Designing a minibinder against a sarcosine oxidase subunit gamma family protein

The target is a sarcosine oxidase subunit gamma family protein from Pseudomonadota, and the site considered here poses a mixed chemical problem. Greasy surface, supplied by prolines, a tryptophan, leucines and an isoleucine, lies among positively charged arginines and a lysine. A binder has to cover the first without burying unpaired charge or polar groups against the second. The binder is an 83-residue helical minibinder. Structures and outcomes alike are computed: a gain or loss here reflects how good the modelled interface looks, not an affinity anyone has measured, and whether any of these designs really binds is unknown.

Target sequence: MPEQILTVLPAATRLSLRGGSEVVDAADAAFGLTLPRAACRASTAGDRAALWLGPDEWLLVVPEGEETALVARLEAALANTPHAVVDISHRQVAFAISGPEAEAVLNTGCPLDLSPEAFPVGMCTRTILGKCQIVLWRTAPDTFRVEVWRSFAAYVRQFLHEAALEFHV
Starting binder sequence: MRAFSEEVAEEFGLDEDSEDLFRLLWNIAYPFEQGVLKAKGAADHFLIVADEFGIDEELAEEFLEYVFEDEEKYERFMEELER

Structure prediction before any mutation:
């Protein structure tokens, strides 16, 4: 079995943040990281990350156990602005897929041009993998983070495992 | 750059359940409209996702045309549907 291509990542605090430009401008200080304004970019500071997922949506990822405090800070900062902050920490799981075959393995079910030129480190997006919606983020030159709804975690794991076997024969 | 909003939801007559699905579809299509992502068959995959969520193909295409403000970009995106 090829090892190291696919690993289950640790639990994390995950918040969905939705809103317009006023929300994003107000959220930076409360989150502790300037949220990306450019499409399909992720920003990181230490162990915090903010992923642009749409013109009015960000995924905020921080270490496990911070959800209550972070929600409170964001809600306070956004009190007078239309917004949505939702704790989705337990609704998703994450995998890391890495190695020289990572792009090819993903492309068996993902239609994106995943070359480094088209999808560089720091790029992220909602997309599909087979029949499943995912968030895909290139975190390092040969490594992607895959976020998936918990109910589809077994499907994604099996899909990527089987696809990886075809590239390591 | 357009954003999904209450005005879009009203224009398409979306209820709460449909709104979340259309927001997902918007977020999938928007990066292609902005030229940030590249794919072959992206329009086909969009329509497959829309169908899996029970969104009528005609409505999904109408929505895509709304997302793509530039007619030339829309036509290129749609041409990837097995053309």
């Amino acid at each position: 079995m090829p090892e190291q291509i696919l690993t289950v990542l640790p639990a994390a605090t995950r918040l969905s943040l939705r809103g317009g430009s006023e929300v994003v401008d107000a959220a930076d200080a409360a989150f502790g990281l300037t949220l990306p304004r450019a499409a399909c970019r992720a920003s990181t500071a230490g162990d915090r990350a903010a992923l642009w997922l749409g013109p009015d949506e960000w995924l905020l990822v921080v270490p496990e156990g911070e959800e209550t405090a972070l929600v409170a800070r964001l809600e306070a900062a956004l009190a007078n602005t239309p917004h949505a902050v939702v704790d989705i920490s337990h609704r998703q799981v994450a995998f890391a897929i890495s190695g020289p075959e990572a792009e090819a393995v993903l492309n068996t079910g993902c239609p994106l041009d995943l070359s480094p030129e088209a999808f560089p480190v720091g790029m992220c997006t909602r997309t599909i993998l087979g029949k499943c919606q995912i968030v895909l983020w290139r975190t390092a030159p040969d490594t992607f983070r895959v976020e998936v709804w918990r109910s589809f975690a077994a499907y994604v794991r099996q899909f990527l495992h089987e696809a990886a076997l075809e590239f390591h024969v | 750059m357009r954003a999904f909003s209450e005005e879009v939801a009203e224009e398409f007559g979306l209820d709460e359940d449909s709104e979340d699905l259309f927001r997902l579809l918007w977020n999938i299509a928007y990066p292609f409209e902005q030229g940030v992502l590249k794919a072959k068959g992206a329009a086909d995959h969009f329509l497959i996702v829309a169908d899996e969520f029970g969104i009528d193909e005609e409505l999904a295409e109408e929505f895509l045309e709304y997302v793509f403000e530039d007619e030339e970009k829309y036509e290129r995106f749609m041409e990837e549907l097995e053309r």

In the starting model, the binder's helix 2 supplies much of the contact. Its Tyr30 lies against the target's Trp52 and Pro55, Leu24 against Gln133, and Arg23 pairs with Asp56 while sitting close to the like-charged Arg18. The loop after that helix places Leu37 over Cys40, Leu112, Phe119, Met123 and Thr125 of the target. Helix 3 adds His45, which touches Pro111 and Ile128. Each variant below is compared with the parent, meaning the best design so far.

Y30N replaces an aromatic side chain in the middle of helix 2 and brings a large predicted loss. In the parent, Tyr30 covers the target's Trp52 and Pro55. With asparagine there, the model no longer settles on a trustworthy placement, so no new contacts can be read. A likely reason is that the small, polar side chain cannot replace the broad aromatic surface facing Trp52 and Pro55. The parent is unchanged.

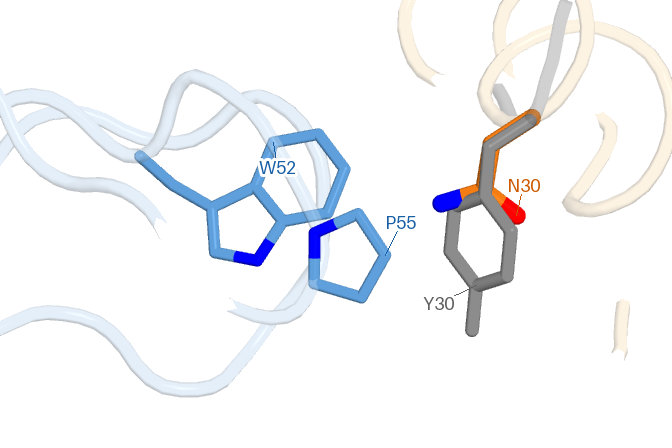
Close-up of Y30N laid onto the parent's pose, with the old side chain in gray, the new one in orange and the target's Trp52 and Pro55 in blue. Each close-up shows one of several predicted models, with close polar atoms joined by dashes; the text goes by what most predictions agree on, which may be fewer bonds.

D44Y, on helix 3, gives a predicted gain and becomes the new parent. Asp44 has no steady contact with the target, whereas Tyr44 lies against the target's Pro111. The pose also shifts: the binder's His45 now reaches Leu112 and hydrogen-bonds to Thr127, and Ser5 hydrogen-bonds to Asp56, while Phe32 loses Leu112. The gain probably owes something to an aromatic ring covering a proline where a charged side chain did no work.

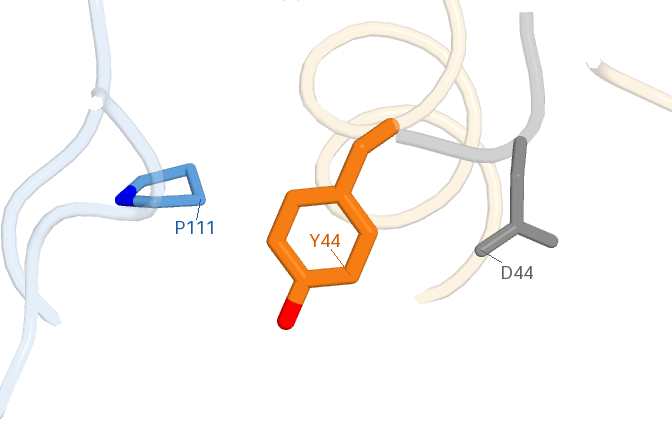
Close-up of D44Y, with the parent binder laid onto the new pose and the target's Pro111 drawn.

R23Y+L24F changes two neighbors on helix 2, and the result is a predicted loss. Arg23 forms a salt bridge with the target's Asp56; Tyr23 keeps a hold there through hydrogen bonds to Asp56 and Glu57, and also touches Arg18. At the next position, Leu24 covers Arg126 and Gln133, but Phe24 only grazes Gln133. The bulkier ring seems to fit less well than leucine, though the two substitutions are not separated. The parent stays.

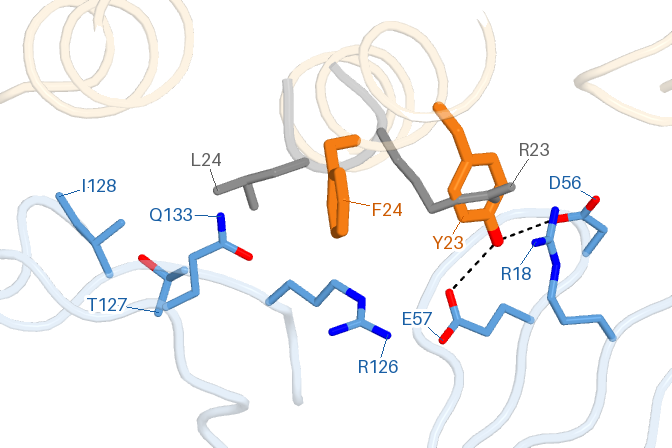
Close-up of R23Y+L24F, with the target's Arg18, Asp56, Glu57, Arg126, Thr127, Ile128 and Gln133 drawn.

N27W+Y30I, also on helix 2, is a predicted loss. The parent's Asn27 uses its side chain to hydrogen-bond to the backbone of the target's Leu53; Trp27 gives that up and spreads over Arg126 and Gln133 instead. Leu24 loses its contacts with those same two residues. Ile30 still touches Trp52 but no longer Pro55, perhaps because it is smaller than tyrosine. Which substitution costs more cannot be told, and neither is carried forward.

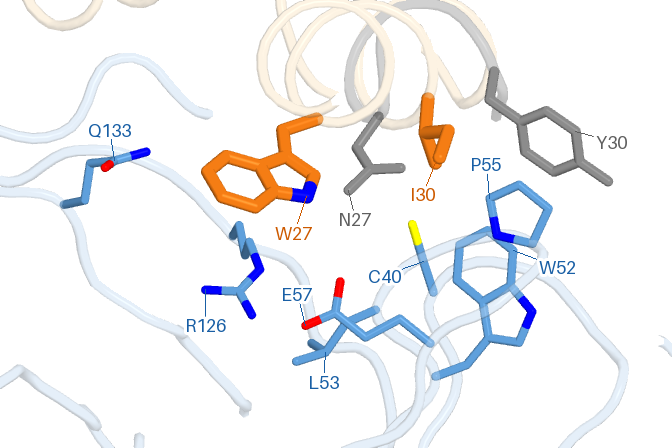
Close-up of N27W+Y30I, with the target's Cys40, Trp52, Leu53, Pro55, Glu57, Arg126 and Gln133 drawn.

L21G, near the start of helix 2, causes a large predicted loss. The direct contacts do not explain its size, since Leu21 only grazes the target's Gln133 to begin with. The pose shifts, and contacts elsewhere disappear: Ser5 with Asp56, Ile48 with Pro111 and Val49 with Ile128. Glycine removes the whole side chain and tends to loosen helices, so the damage may lie mainly within the binder. The parent is kept.

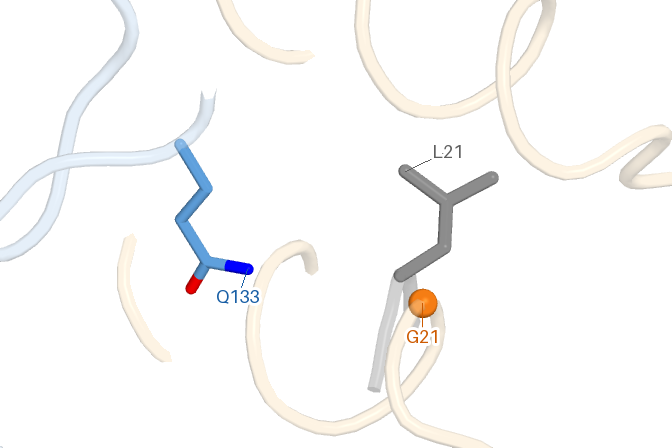
Close-up of L21G, with the target's Gln133 drawn.

H45F, on helix 3, is a predicted loss. His45 touches the target's Pro111, Leu112 and Thr127 and hydrogen-bonds to Thr127. Phe45 still covers Pro111 and Thr127 and adds Ile128, but the hydrogen bond is gone, which its nonpolar side chain cannot make. That missing bond is a plausible cause, although the pose also shifts and the binder's Ile48 and Val49 lose their contacts. The parent remains in place.

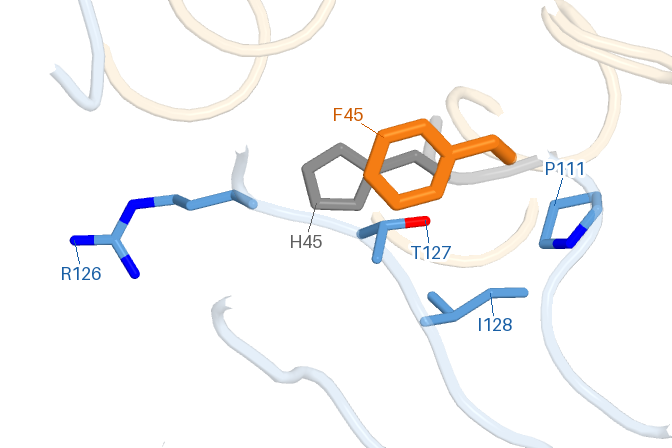
Close-up of H45F, with the parent binder laid onto the new pose and the target's Pro111, Arg126, Thr127 and Ile128 drawn.

R23E+H45F brings a large predicted loss. In the parent, Arg23 pairs with the target's Asp56 and His45 bonds to Thr127. The variant has no dependable modelled placement, so its contacts cannot be compared. Glutamate at position 23 would put a negative charge where a positive one faces Asp56, which may add to the cost already seen with H45F alone. That remains an inference, and the parent does not change.

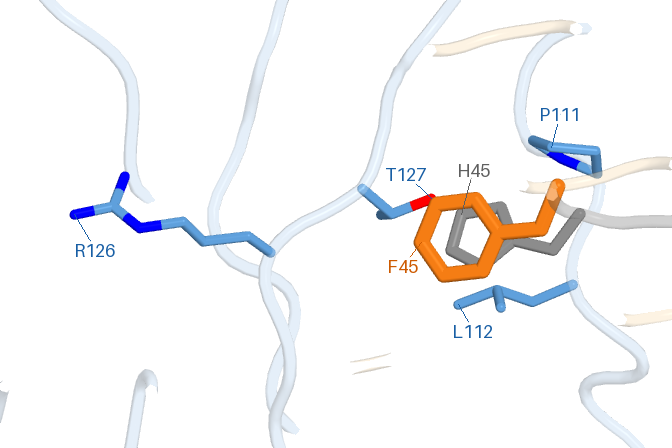
Close-up of H45F from the R23E+H45F variant laid onto the parent's pose, with the target's Pro111, Leu112, Arg126 and Thr127 drawn.

R23L+F53Y again pairs helix 2 with helix 3, and again the predicted loss is large. Leucine cannot form the salt bridge that Arg23 makes with the target's Asp56. Phe53 rests on Ile128, and tyrosine would bring a polar hydroxyl to that greasy neighbor. Either change could contribute, but the model gives no reliable pose from which to judge them, so the parent stands.

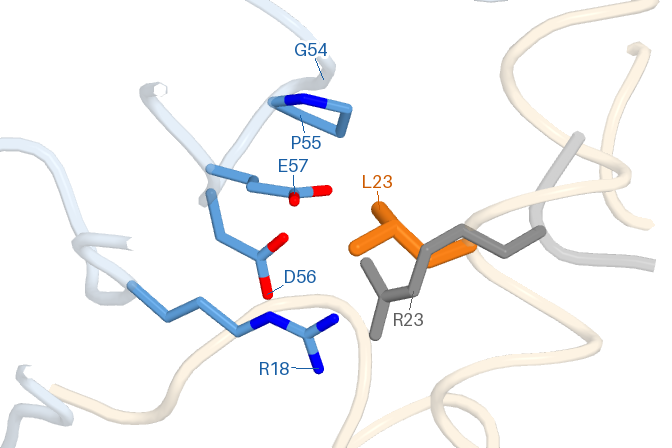
Close-up of R23L from the R23L+F53Y variant, with the target's Arg18, Gly54, Pro55, Asp56 and Glu57 drawn.

D20Y+L37N leads to a large predicted loss. Both parent residues are now marginal at the interface: Asp20 grazes the target's Gln133, and Leu37, in the loop, grazes Met123. Such slight contacts do not explain so heavy a penalty, and the variant's placement is too uncertain to show what replaces them. Neither substitution can be blamed separately, and neither is retained.

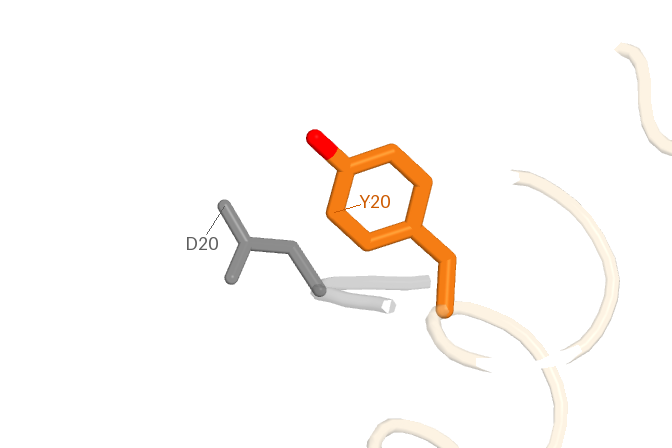
Close-up of D20Y from the D20Y+L37N variant laid onto the parent's pose, with no target residue close enough to be drawn.

G41N+I48V, both on helix 3, yields a predicted gain. Gly41 has no steady contact, while Asn41 touches the target's Asp113 and its side chain hydrogen-bonds to that residue's backbone. Val48 keeps the contact with Pro111 that Ile48 had. The new polar contact is a reasonable source of the gain, but the pair was not split. Both substitutions are carried into the new parent, even though Ser5 loses its hydrogen bond to Asp56.

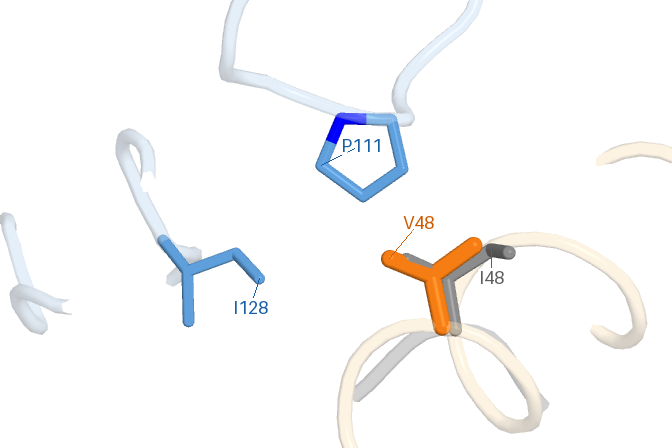
Close-up of I48V from the G41N+I48V variant, with the target's Pro111 and Ile128 drawn.

L21I+P31N, on helix 2, produces a large predicted gain, and both substitutions pass into the new parent. The listed contacts barely account for it. Ile21 grazes the target's Gln133 just as Leu21 did, and Asn31 touches Cys40 just as Pro31 did. Glu52 gains a contact with Gly130, yet Arg23 loses its salt bridge with Asp56. Replacing a proline inside a helix may ease strain in the binder itself, but the credit cannot be divided.

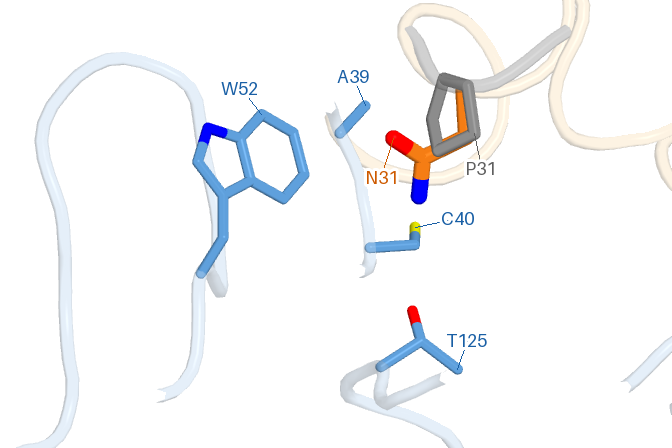
Close-up of P31N from the L21I+P31N variant, with the target's Ala39, Cys40, Trp52 and Thr125 drawn.

L24R puts a positive charge on helix 2, with a large predicted loss. Leu24 covers the target's Arg126, Thr127 and Gln133. Arginine would bring like charge toward Arg126, a probable reason for the failure, though no trustworthy pose survives to confirm it. The parent keeps its leucine.

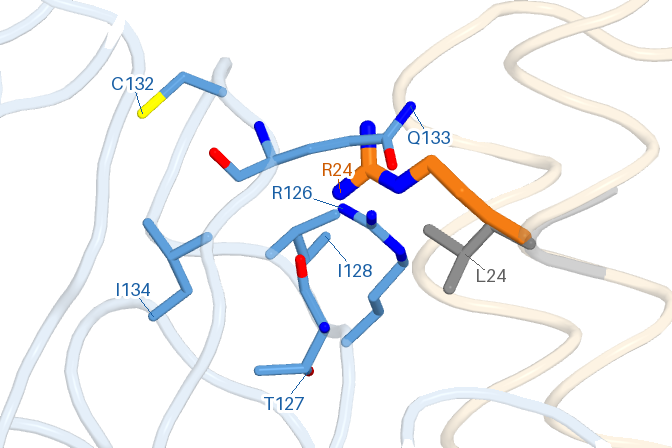
Close-up of L24R laid onto the parent's pose, with the target's Arg126, Thr127, Ile128, Cys132, Gln133 and Ile134 drawn.

D20N+N27W suffers a large predicted loss although its direct contacts look respectable. Asn20 gains a hydrogen bond from its own backbone to the target's Gln133. Trp27 keeps the bond to the backbone of Leu53 and adds contact with Arg126. Elsewhere, Asn31 lets go of Cys40 and Glu52 of Gly130. These modest changes do not explain the scale of the loss, nor which substitution is responsible. The parent is retained.

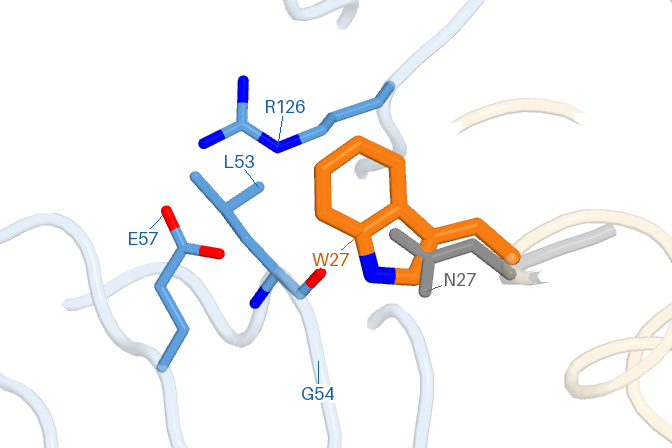
Close-up of N27W from the D20N+N27W variant, with the target's Leu53, Gly54, Glu57 and Arg126 drawn.

W26Y+L59V makes essentially no predicted difference, so the parent stays. Tyr26 rests on the target's Pro55 as Trp26 did, which suggests that either aromatic ring serves there. Position 59, on helix 4, has no steady contact before or after. Arg23 regains its salt bridge with Asp56, while Glu52 loses Ile128 and Gly130.

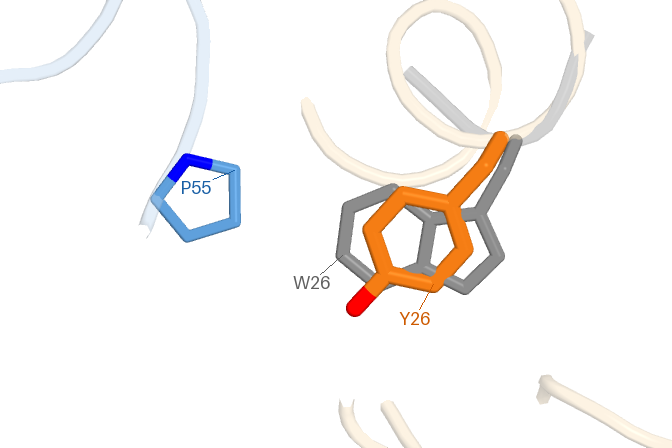
Close-up of W26Y from the W26Y+L59V variant, with the target's Pro55 drawn.

D20E+E82R is likewise predicted to be about level with the parent, which is not replaced. Glu20 keeps the negative charge of Asp20 and the same slight touch on the target's Gln133. Position 82, on helix 5, makes no steady contact with either side chain, in keeping with the flat result.

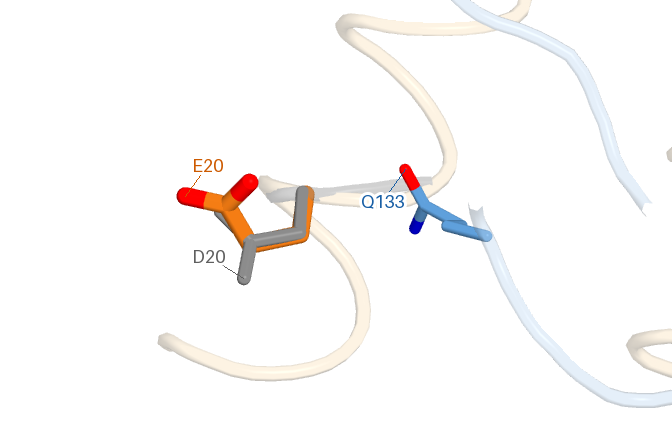
Close-up of D20E from the D20E+E82R variant, with the target's Gln133 drawn.

The best design overall is therefore the parent formed by L21I+P31N, which also carries D44Y, G41N and I48V. Its predicted gain over the starting binder is large, and its modelled interface is confident.

Final binder sequence: MRAFSEEVAEEFGLDEDSEDIFRLLWNIAYNFEQGVLKAKNAAYHFLVVADEFGIDEELAEEFLEYVFEDEEKYERFMEELER

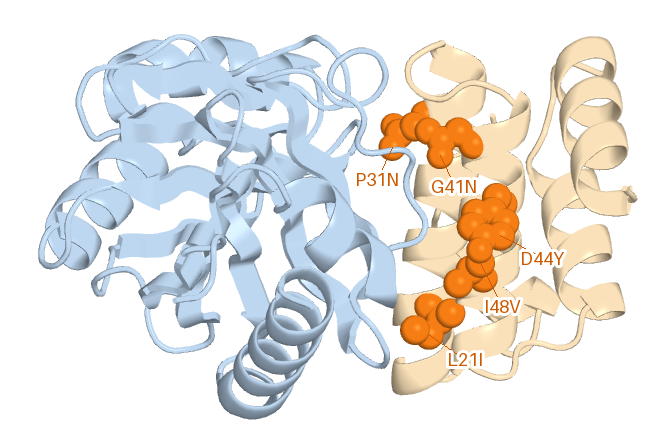
The whole final complex, with the target in pale blue, the binder in pale orange and the side chains that differ from the start as orange spheres.

What this target wants, as far as the predictions show, is a helix 2 that meets the greasy surface with well-fitted nonpolar and aromatic side chains. They favor tyrosine at position 30, over Trp52 and Pro55, and leucine at 24, beside Arg126 and Gln133; a positive charge at 24 is best avoided. An aromatic residue at 26 suits Pro55. Asparagine at 27, bonded to the backbone of Leu53, looks preferable to tryptophan, though tryptophan was only tried alongside other changes.

On helix 3, the predictions favor tyrosine at 44 against Pro111 and histidine at 45, which combines contact with a hydrogen bond to Thr127. Asparagine at 41, reaching the backbone of Asp113, and valine at 48, against Pro111, are supported as a pair. Arginine at 23 is a cautious choice: its replacements all came with companions and lost, yet the best design does without its salt bridge to Asp56. Finally, contact is not the whole story. Position 21 hardly touches the target, yet glycine there is costly, so a bulky aliphatic side chain is the safer expectation.